Student: The target is a bacterial PTS sugar transporter subunit IIA: MRIHDYLPLTLVNANLTGTQPTSVLTELSQMIADSNEELDATRVLTVLEERERLGSTGIGNGIAIPHSKLPGLRSVILAVGRSAAGIDFDSMDGEPTHIFFVIVAPEDSVGVHLSLLARISALAEDEDVCKAMIRSKSDEDLRNTIIEADERNGD

The starting binder is a nanobody: QVQLVESGGGLVQAGGSLRLSCAASGFTSSDLILAWYRQAPGKEREWVAAIMTSLGVTRYADSVKGRFTISRDNAKNTVYLQMNSLKPEDTAVYYCNVRTRDRSGDKINYWGQGTQVTVSA

The two are predicted to dock like this:
Amino acid sequence: MRIHDYLPLTLVNANLTGTQPTSVLTELSQMIADSNEELDATRVLTVLEERERLGSTGIGNGIAIPHSKLPGLRSVILAVGRSAAGIDFDSMDGEPTHIFFVIVAPEDSVGVHLSLLARISALAEDEDVCKAMIRSKSDEDLRNTIIEADERNGD
Amino acid sequence: QVQLVESGGGLVQAGGSLRLSCAASGFTSSDLILAWYRQAPGKEREWVAAIMTSLGVTRYADSVKGRFTISRDNAKNTVYLQMNSLKPEDTAVYYCNVRTRDRSGDKINYWGQGTQVTVSA
Repeated sequence: MRIHDYLPLTLVNANLTGTQPTSVLTELSQMIADSNEELDATRVLTVLEERERLGSTGIGNGIAIPHSKLPGLRSVILAVGRSAAGIDFDSMDGEPTHIFFVIVAPEDSVGVHLSLLARISALAEDEDVCKAMIRSKSDEDLRNTIIEADERNGD
Repeated sequence: QVQLVESGGGLVQAGGSLRLSCAASGFTSSDLILAWYRQAPGKEREWVAAIMTSLGVTRYADSVKGRFTISRDNAKNTVYLQMNSLKPEDTAVYYCNVRTRDRSGDKINYWGQGTQVTVSA
């Protein structure tokens, strides 16, 4: 599987405007709900915030992977956002978070969301890839940077 | 009740090795970021390394990359810091840390008592 299969351009926002964790997650939750007419943005935000309280998903190098199960969801949804200024997301390396990979998955999901988390974690290990994502200039530029890096990692 | 207990500190010659342990108890979540910090005399406490337990992701300060390794023992609920190629500038009290948030979203920091590491020239 590849990130390309799960990341339409409509779920990429290279220009998040929120300055706090909640406002950034609100923007991304609304974007997910706008793309999926059966979803409610408040429900998405609630499950993401509840997961974040258990322990930050800020994995360092400017990357976070907010993720949760969402009851009633039929397929995994991936969305990506970029904050040029960076957000204090309580990241494990103490640095600001600029790139947010949000994953919501069906409650009975087994493999797809774990595979996405693993691929995103691998991207985050490459500091040059992380810098390229942070420097992206548009939704399309951000999406292409992610997809090209993911393709280089292979299966 | 939440507790973090460090052990494994001591005196070692430059170039030597030590393994620190942090025993964590009383936490309700398995999805933690557990970090090591250190504080040398007259200096501010500085971050050294961290592990996100759910994904196994590790991060290191530049000053320790390649010399220190953070790991978790799944059977013992314990996190280790393996310190190799120790230098006199690694001399410090080493602290284990866990960060969470309360229901209001306010940060909560838990700290251990610290363990002394002394590296002689």

Where do they meet?

Tutor: Mainly at target loops Gly55 to Asn61 and Asp88 to Asp93, and nearby helices. Binder Ile33, Ala50, Met52, Val57 and Arg59 surround target Met92, while salt bridges reach target Arg51, Asp88, Asp90, Glu125 and Glu127. Numbering is sequential along each chain, not an antibody scheme. All structures and binding changes here are computed predictions, not laboratory measurements. Each variant is compared with the parent sequence, the best design so far.

Student: What does p.Arg59Glu + p.Asp102Leu do?

Tutor: It ranks far lower, with no reliable pose. In the parent sequence, binder Arg59 hydrogen-bonds to target Ile59's backbone and pairs with target Glu125, which glutamate could repel. Binder Asp102 only grazes target Arg53, but the replacements' effects cannot be separated.

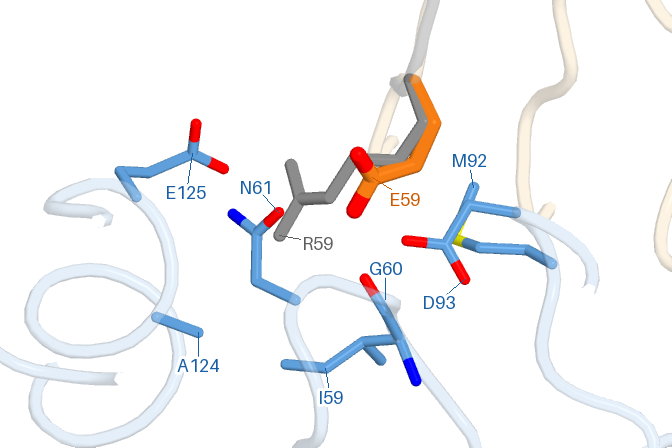
p.Arg59Glu overlaid on the parent pose, with the old side chain gray, the new orange, and target residues including Ile59 and Glu125 blue. In every panel, a dashed line is a polar contact in that particular model; the discussion ignores those that don't recur across predictions.

Student: And p.Asp31Pro + p.Val57Pro?

Tutor: The modelled interface deteriorates. Binder position 31 loses its salt bridge to target Arg51, and position 57 trades target Met92 for Ile59 and Ser121. Either loss could matter, as could proline's backbone constraints.

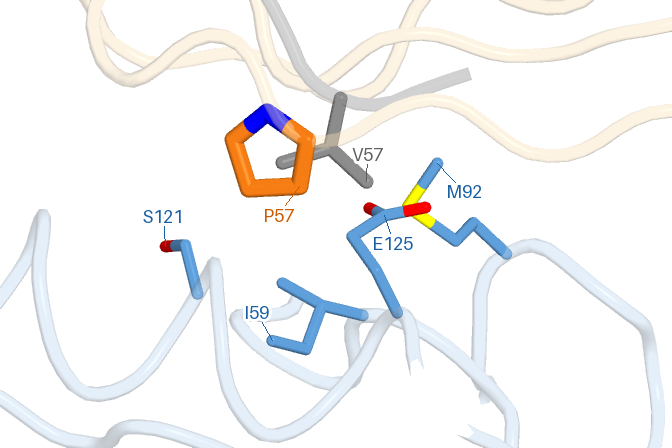
p.Val57Pro with target Ile59, Met92 and Ser121.

Student: What about p.Ala50Val?

Tutor: It ranks far lower. Binder Ala50, in CDR2, rests against target Met92, whereas the variant cannot be placed confidently. A branched side chain may crowd that spot.

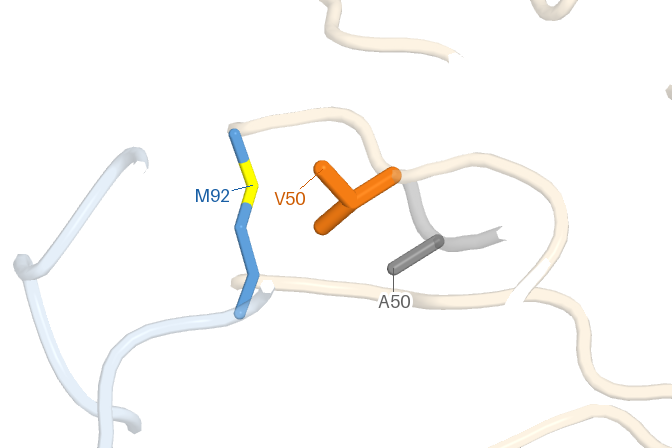
p.Ala50Val beside target Met92.

Student: How does p.Ser29Ile + p.Ala50Phe fare?

Tutor: It ranks lower. Binder position 29 lets go of target Leu54. Binder Phe50 reaches target Ile59 and Met92, but binder Met52 and Val57 lose that methionine, suggesting the ring displaces its neighbours.

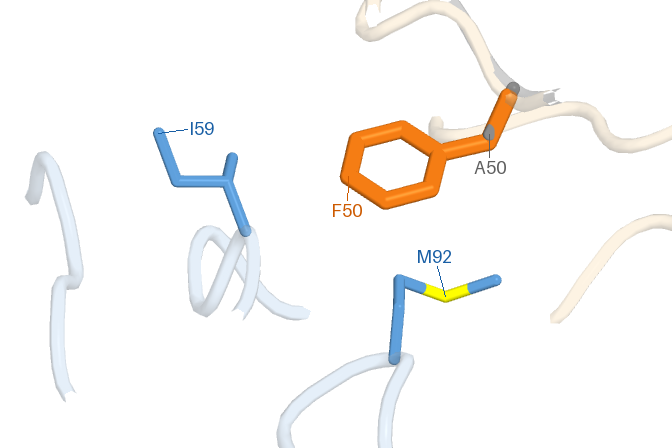
p.Ala50Phe with target Ile59 and Met92, the old binder overlaid on the new pose.

Student: And p.Ile51His + p.Met52Phe?

Tutor: The modelled interface deteriorates sharply, leaving no dependable pose. Binder Met52 lies against target Thr57, Ile59 and Met92 in the parent sequence, while binder Ile51 hardly reaches the target. This pair alone cannot assign blame.

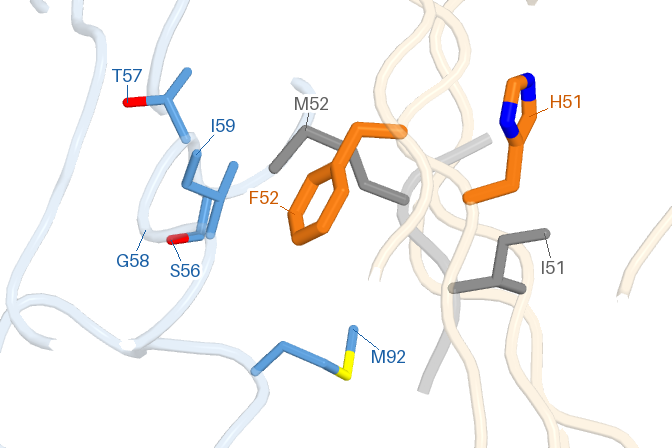
p.Ile51His + p.Met52Phe with target Thr57, Ile59 and Met92.

Student: What happens with p.Ala50Ile?

Tutor: It ranks far lower. Binder Ile50 still touches target Met92, but binder Arg59 loses its salt bridge to target Glu125. Extra bulk seems to disturb the surrounding fit.

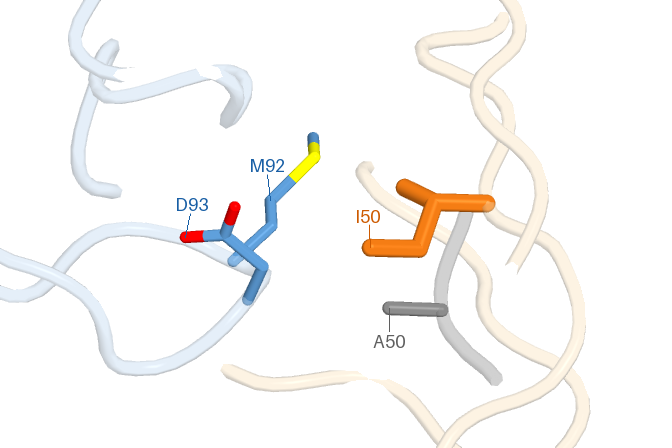
p.Ala50Ile with target Met92 and Asp93.

Student: And p.Ser104Glu, in CDR3?

Tutor: The ranking is essentially unchanged, so the parent sequence stays. Neither side chain makes lasting contact with the target, leaving the added charge without an evident partner.

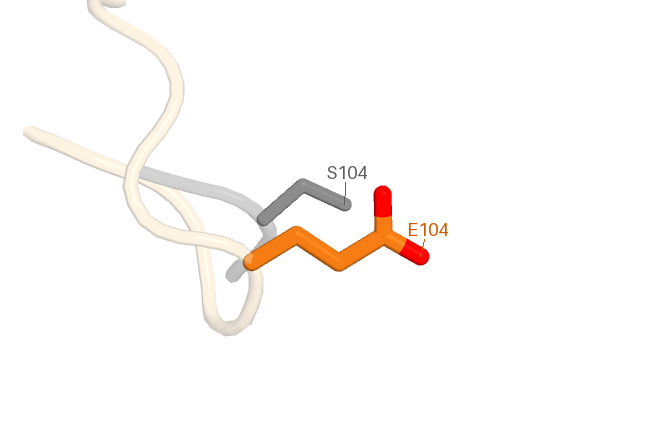
p.Ser104Glu, with no target residue near enough to draw.

Student: What about p.Ile51Val + p.Asp102Val?

Tutor: It ranks about level and is not kept. The two positions still only brush target Met92 and Arg53, respectively. Binder Asp31 trades its bridge to target Arg51 for contact with Leu54, and binder Ala50 loses target Met92, with little net effect.

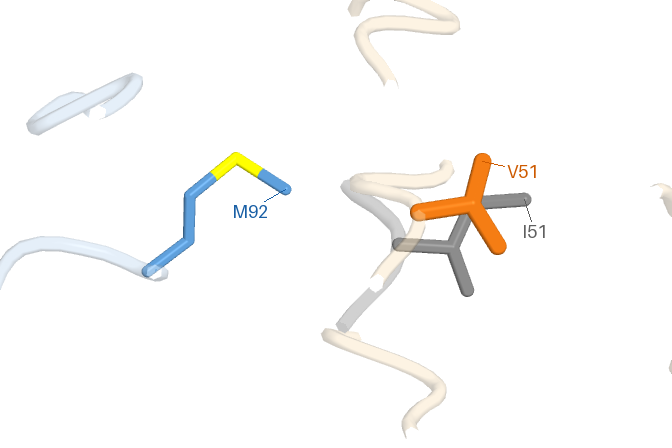
p.Ile51Val near target Met92.

Student: How about p.Ala50Tyr?

Tutor: The modelled interface deteriorates greatly, and no trustworthy pose emerges. Alanine's methyl probably suits the space beside target Met92. Size alone doesn't set the penalty, though, since the variant containing Phe50 suffers less than the valine one.

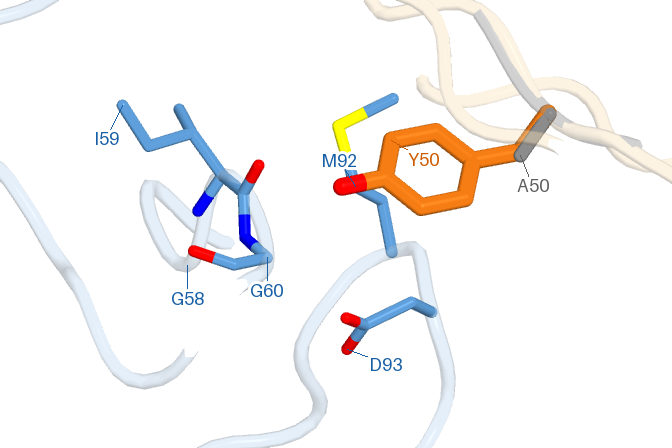
p.Ala50Tyr overlaid on the parent pose, with target Ile59, Met92 and Asp93.

Student: And p.Ile51Val + p.Arg59Pro?

Tutor: It ranks far lower, its placement uncertain. Proline cannot reproduce arginine's bonds to target Ile59 and Glu125. Since binder Val51 is tolerated in another pairing, Pro59 is the likelier cause.

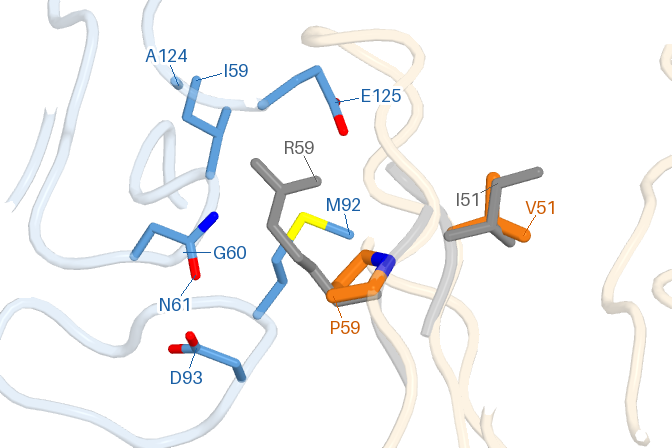
p.Ile51Val + p.Arg59Pro overlaid on the parent pose, with target Ile59, Met92 and Glu125.

Student: What does p.Met52Phe do alone?

Tutor: The modelled interface improves, and this becomes the parent sequence. The ring keeps methionine's contacts with target Thr57, Ile59 and Met92, perhaps filling that largely hydrophobic patch better. Binder Asp31 gains hydrogen bonds to target Arg51 and His67, and binder Thr100 meets target Leu54. That implicates His51, alone or in combination, in the earlier pair's decline.

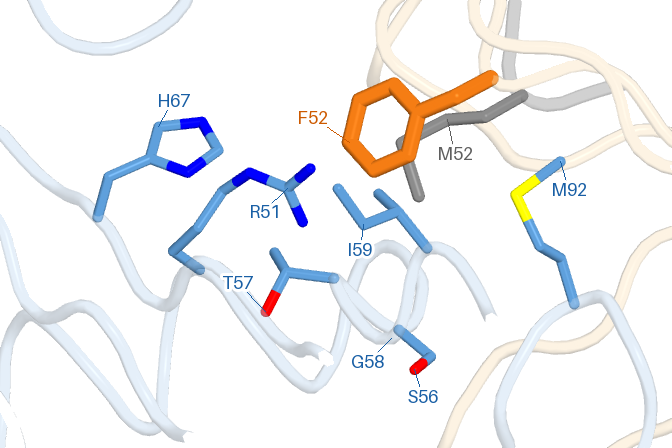
p.Met52Phe with target Thr57, Ile59, His67 and Met92.

Student: And p.Lys107Arg + p.Asn109Ser?

Tutor: This ranks higher, and both CDR3 replacements carry forward. Binder Arg107 bridges target Asp88 and Asp90, just as lysine does in the parent sequence, while position 109 has no stable contact either way. Positive charge suits that acidic loop, but the contacts don't explain the gain.

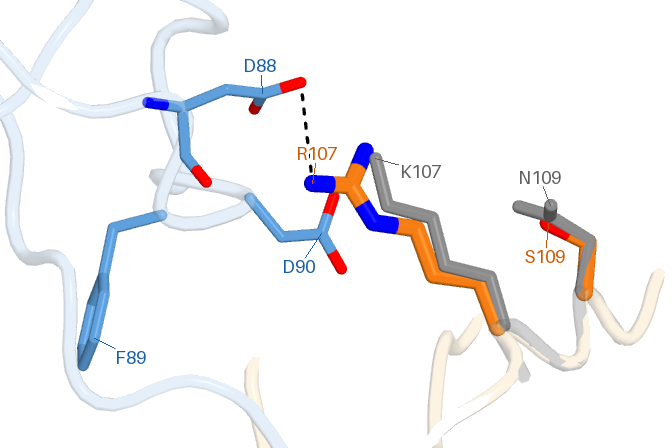
p.Lys107Arg + p.Asn109Ser with target Asp88, Phe89 and Asp90.

Student: What about p.Arg59Leu + p.Arg99Gly?

Tutor: It ranks far lower, without a credible pose. The binder's two arginines pair with target Glu125 and Asp90, respectively. Removing both charges plausibly unfastens the interface, though their shares are unknown.

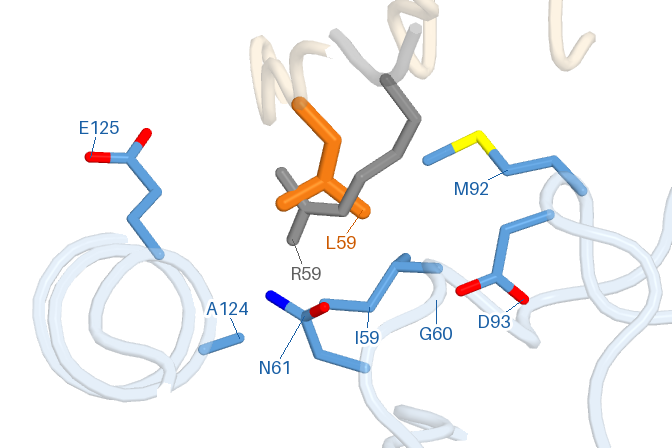
p.Arg59Leu with target Ile59, Met92, Ala124 and Glu125.

Student: How does p.Ile33Leu + p.Leu55Glu compare?

Tutor: The modelled interface deteriorates severely. Binder Leu33 keeps target Met92 but loses Ser56. Binder position 55, previously peripheral, now touches target Leu114 and Leu117 and hydrogen-bonds to His67, while binder Asp31 loses its hydrogen bonds to target Arg51 and His67. A charge beside leucines may be costly, but neither replacement is isolated.

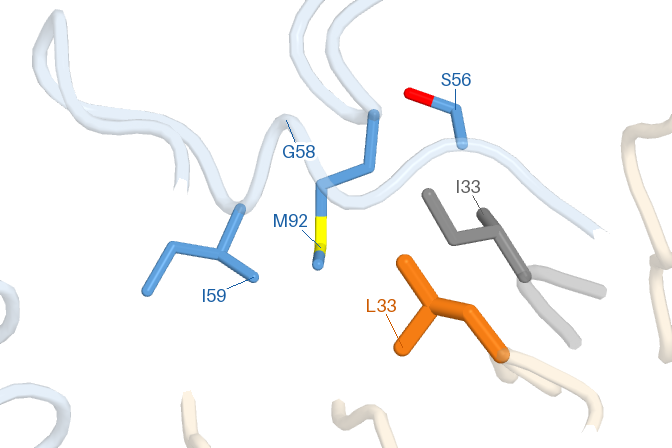
p.Ile33Leu with target Ser56 and Met92.

Student: And p.Ile33Gly + p.Phe52Leu?

Tutor: It ranks far lower. Binder Gly33 scarcely reaches target Ser56 and Met92, and binder Leu52 loses target Thr57. Binder Val57 and Arg59 also leave target Met92, so the smaller side chains may loosen the whole cluster.

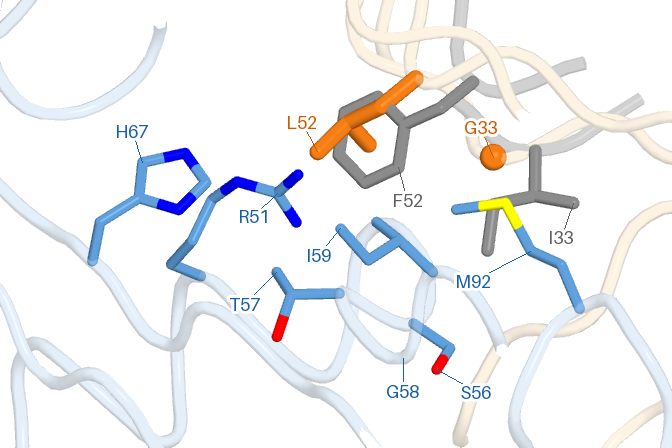
p.Ile33Gly + p.Phe52Leu with target Ser56, Thr57, Ile59 and Met92.

Student: What happens with p.Asp31His?

Tutor: The modelled interface deteriorates greatly. In CDR1, binder His31 leans on target Arg51 and Leu54, giving up aspartate's salt bridge to that arginine and its hydrogen bonds to target Arg51 and His67. In this background, the new contacts apparently don't compensate.

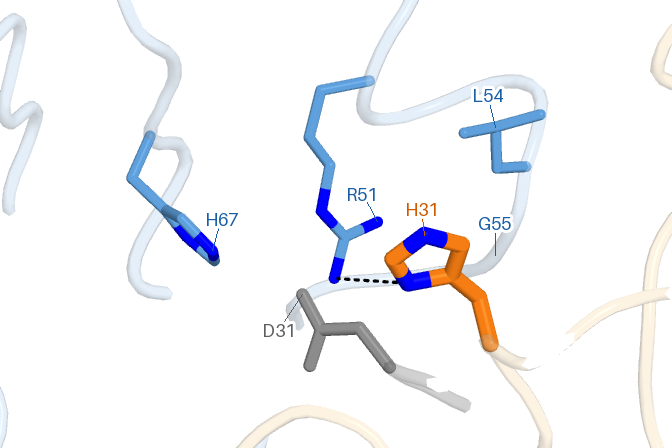
p.Asp31His with target Arg51, Leu54 and His67.

Student: And p.Asp31His + p.Phe52Met?

Tutor: It ranks higher and becomes the parent sequence. Binder His31 exchanges aspartate's polar bonds for contact with target Leu54, while the restored Met52 keeps target Thr57, Ile59 and Met92. Binder Ser54 bonds to target Arg51 and binder Leu55 meets target His67, but both also happen with His31 alone. One difference is that binder Val57 now keeps target Met92 and adds Ile59. Perhaps flexible methionine accommodates an arrangement that the rigid ring resists.

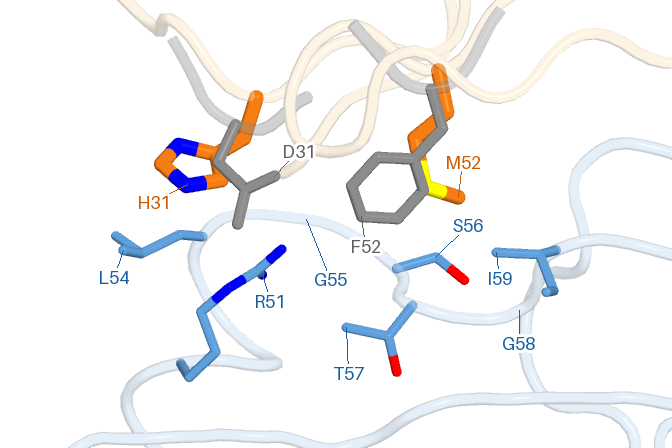
p.Asp31His + p.Phe52Met with target Arg51, Leu54, Thr57 and Ile59.

Student: Which design ranks highest overall?

Tutor: That one, carrying p.Asp31His + p.Lys107Arg + p.Asn109Ser relative to the start: QVQLVESGGGLVQAGGSLRLSCAASGFTSSHLILAWYRQAPGKEREWVAAIMTSLGVTRYADSVKGRFTISRDNAKNTVYLQMNSLKPEDTAVYYCNVRTRDRSGDRISYWGQGTQVTVSA

It ranks far above the starting nanobody, with a confidently predicted interface.

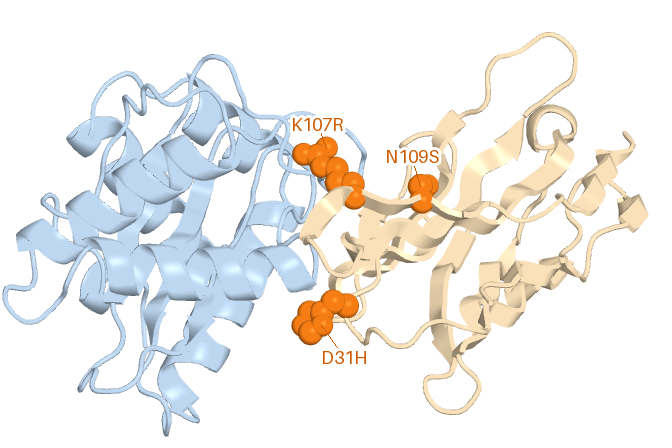
The final complex, with the target pale blue, the binder pale orange, and side chains differing from the start as orange spheres.

Student: So what does this target want from a binder?

Tutor: The predictions favor a close hydrophobic fit around target Met92 and Ile59, built from binder Ile33, a small Ala50, Met52 and Val57. Binder positions 31 and 52 are best chosen together: phenylalanine ranks higher alongside Asp31, methionine alongside His31.

Around that core, they favor positive side chains facing the target's acids: binder Arg59 for Glu125, Lys65 for Glu127, Arg99 and Arg101 for Asp90, and Arg107 for Asp88. The arginines also hydrogen-bond to the target backbone, although no variant isolates any one's contribution.

They disfavor enlarging binder Ala50 and, judging from paired replacements, removing Arg59, shrinking the side chains around target Met92, or putting proline at contact positions.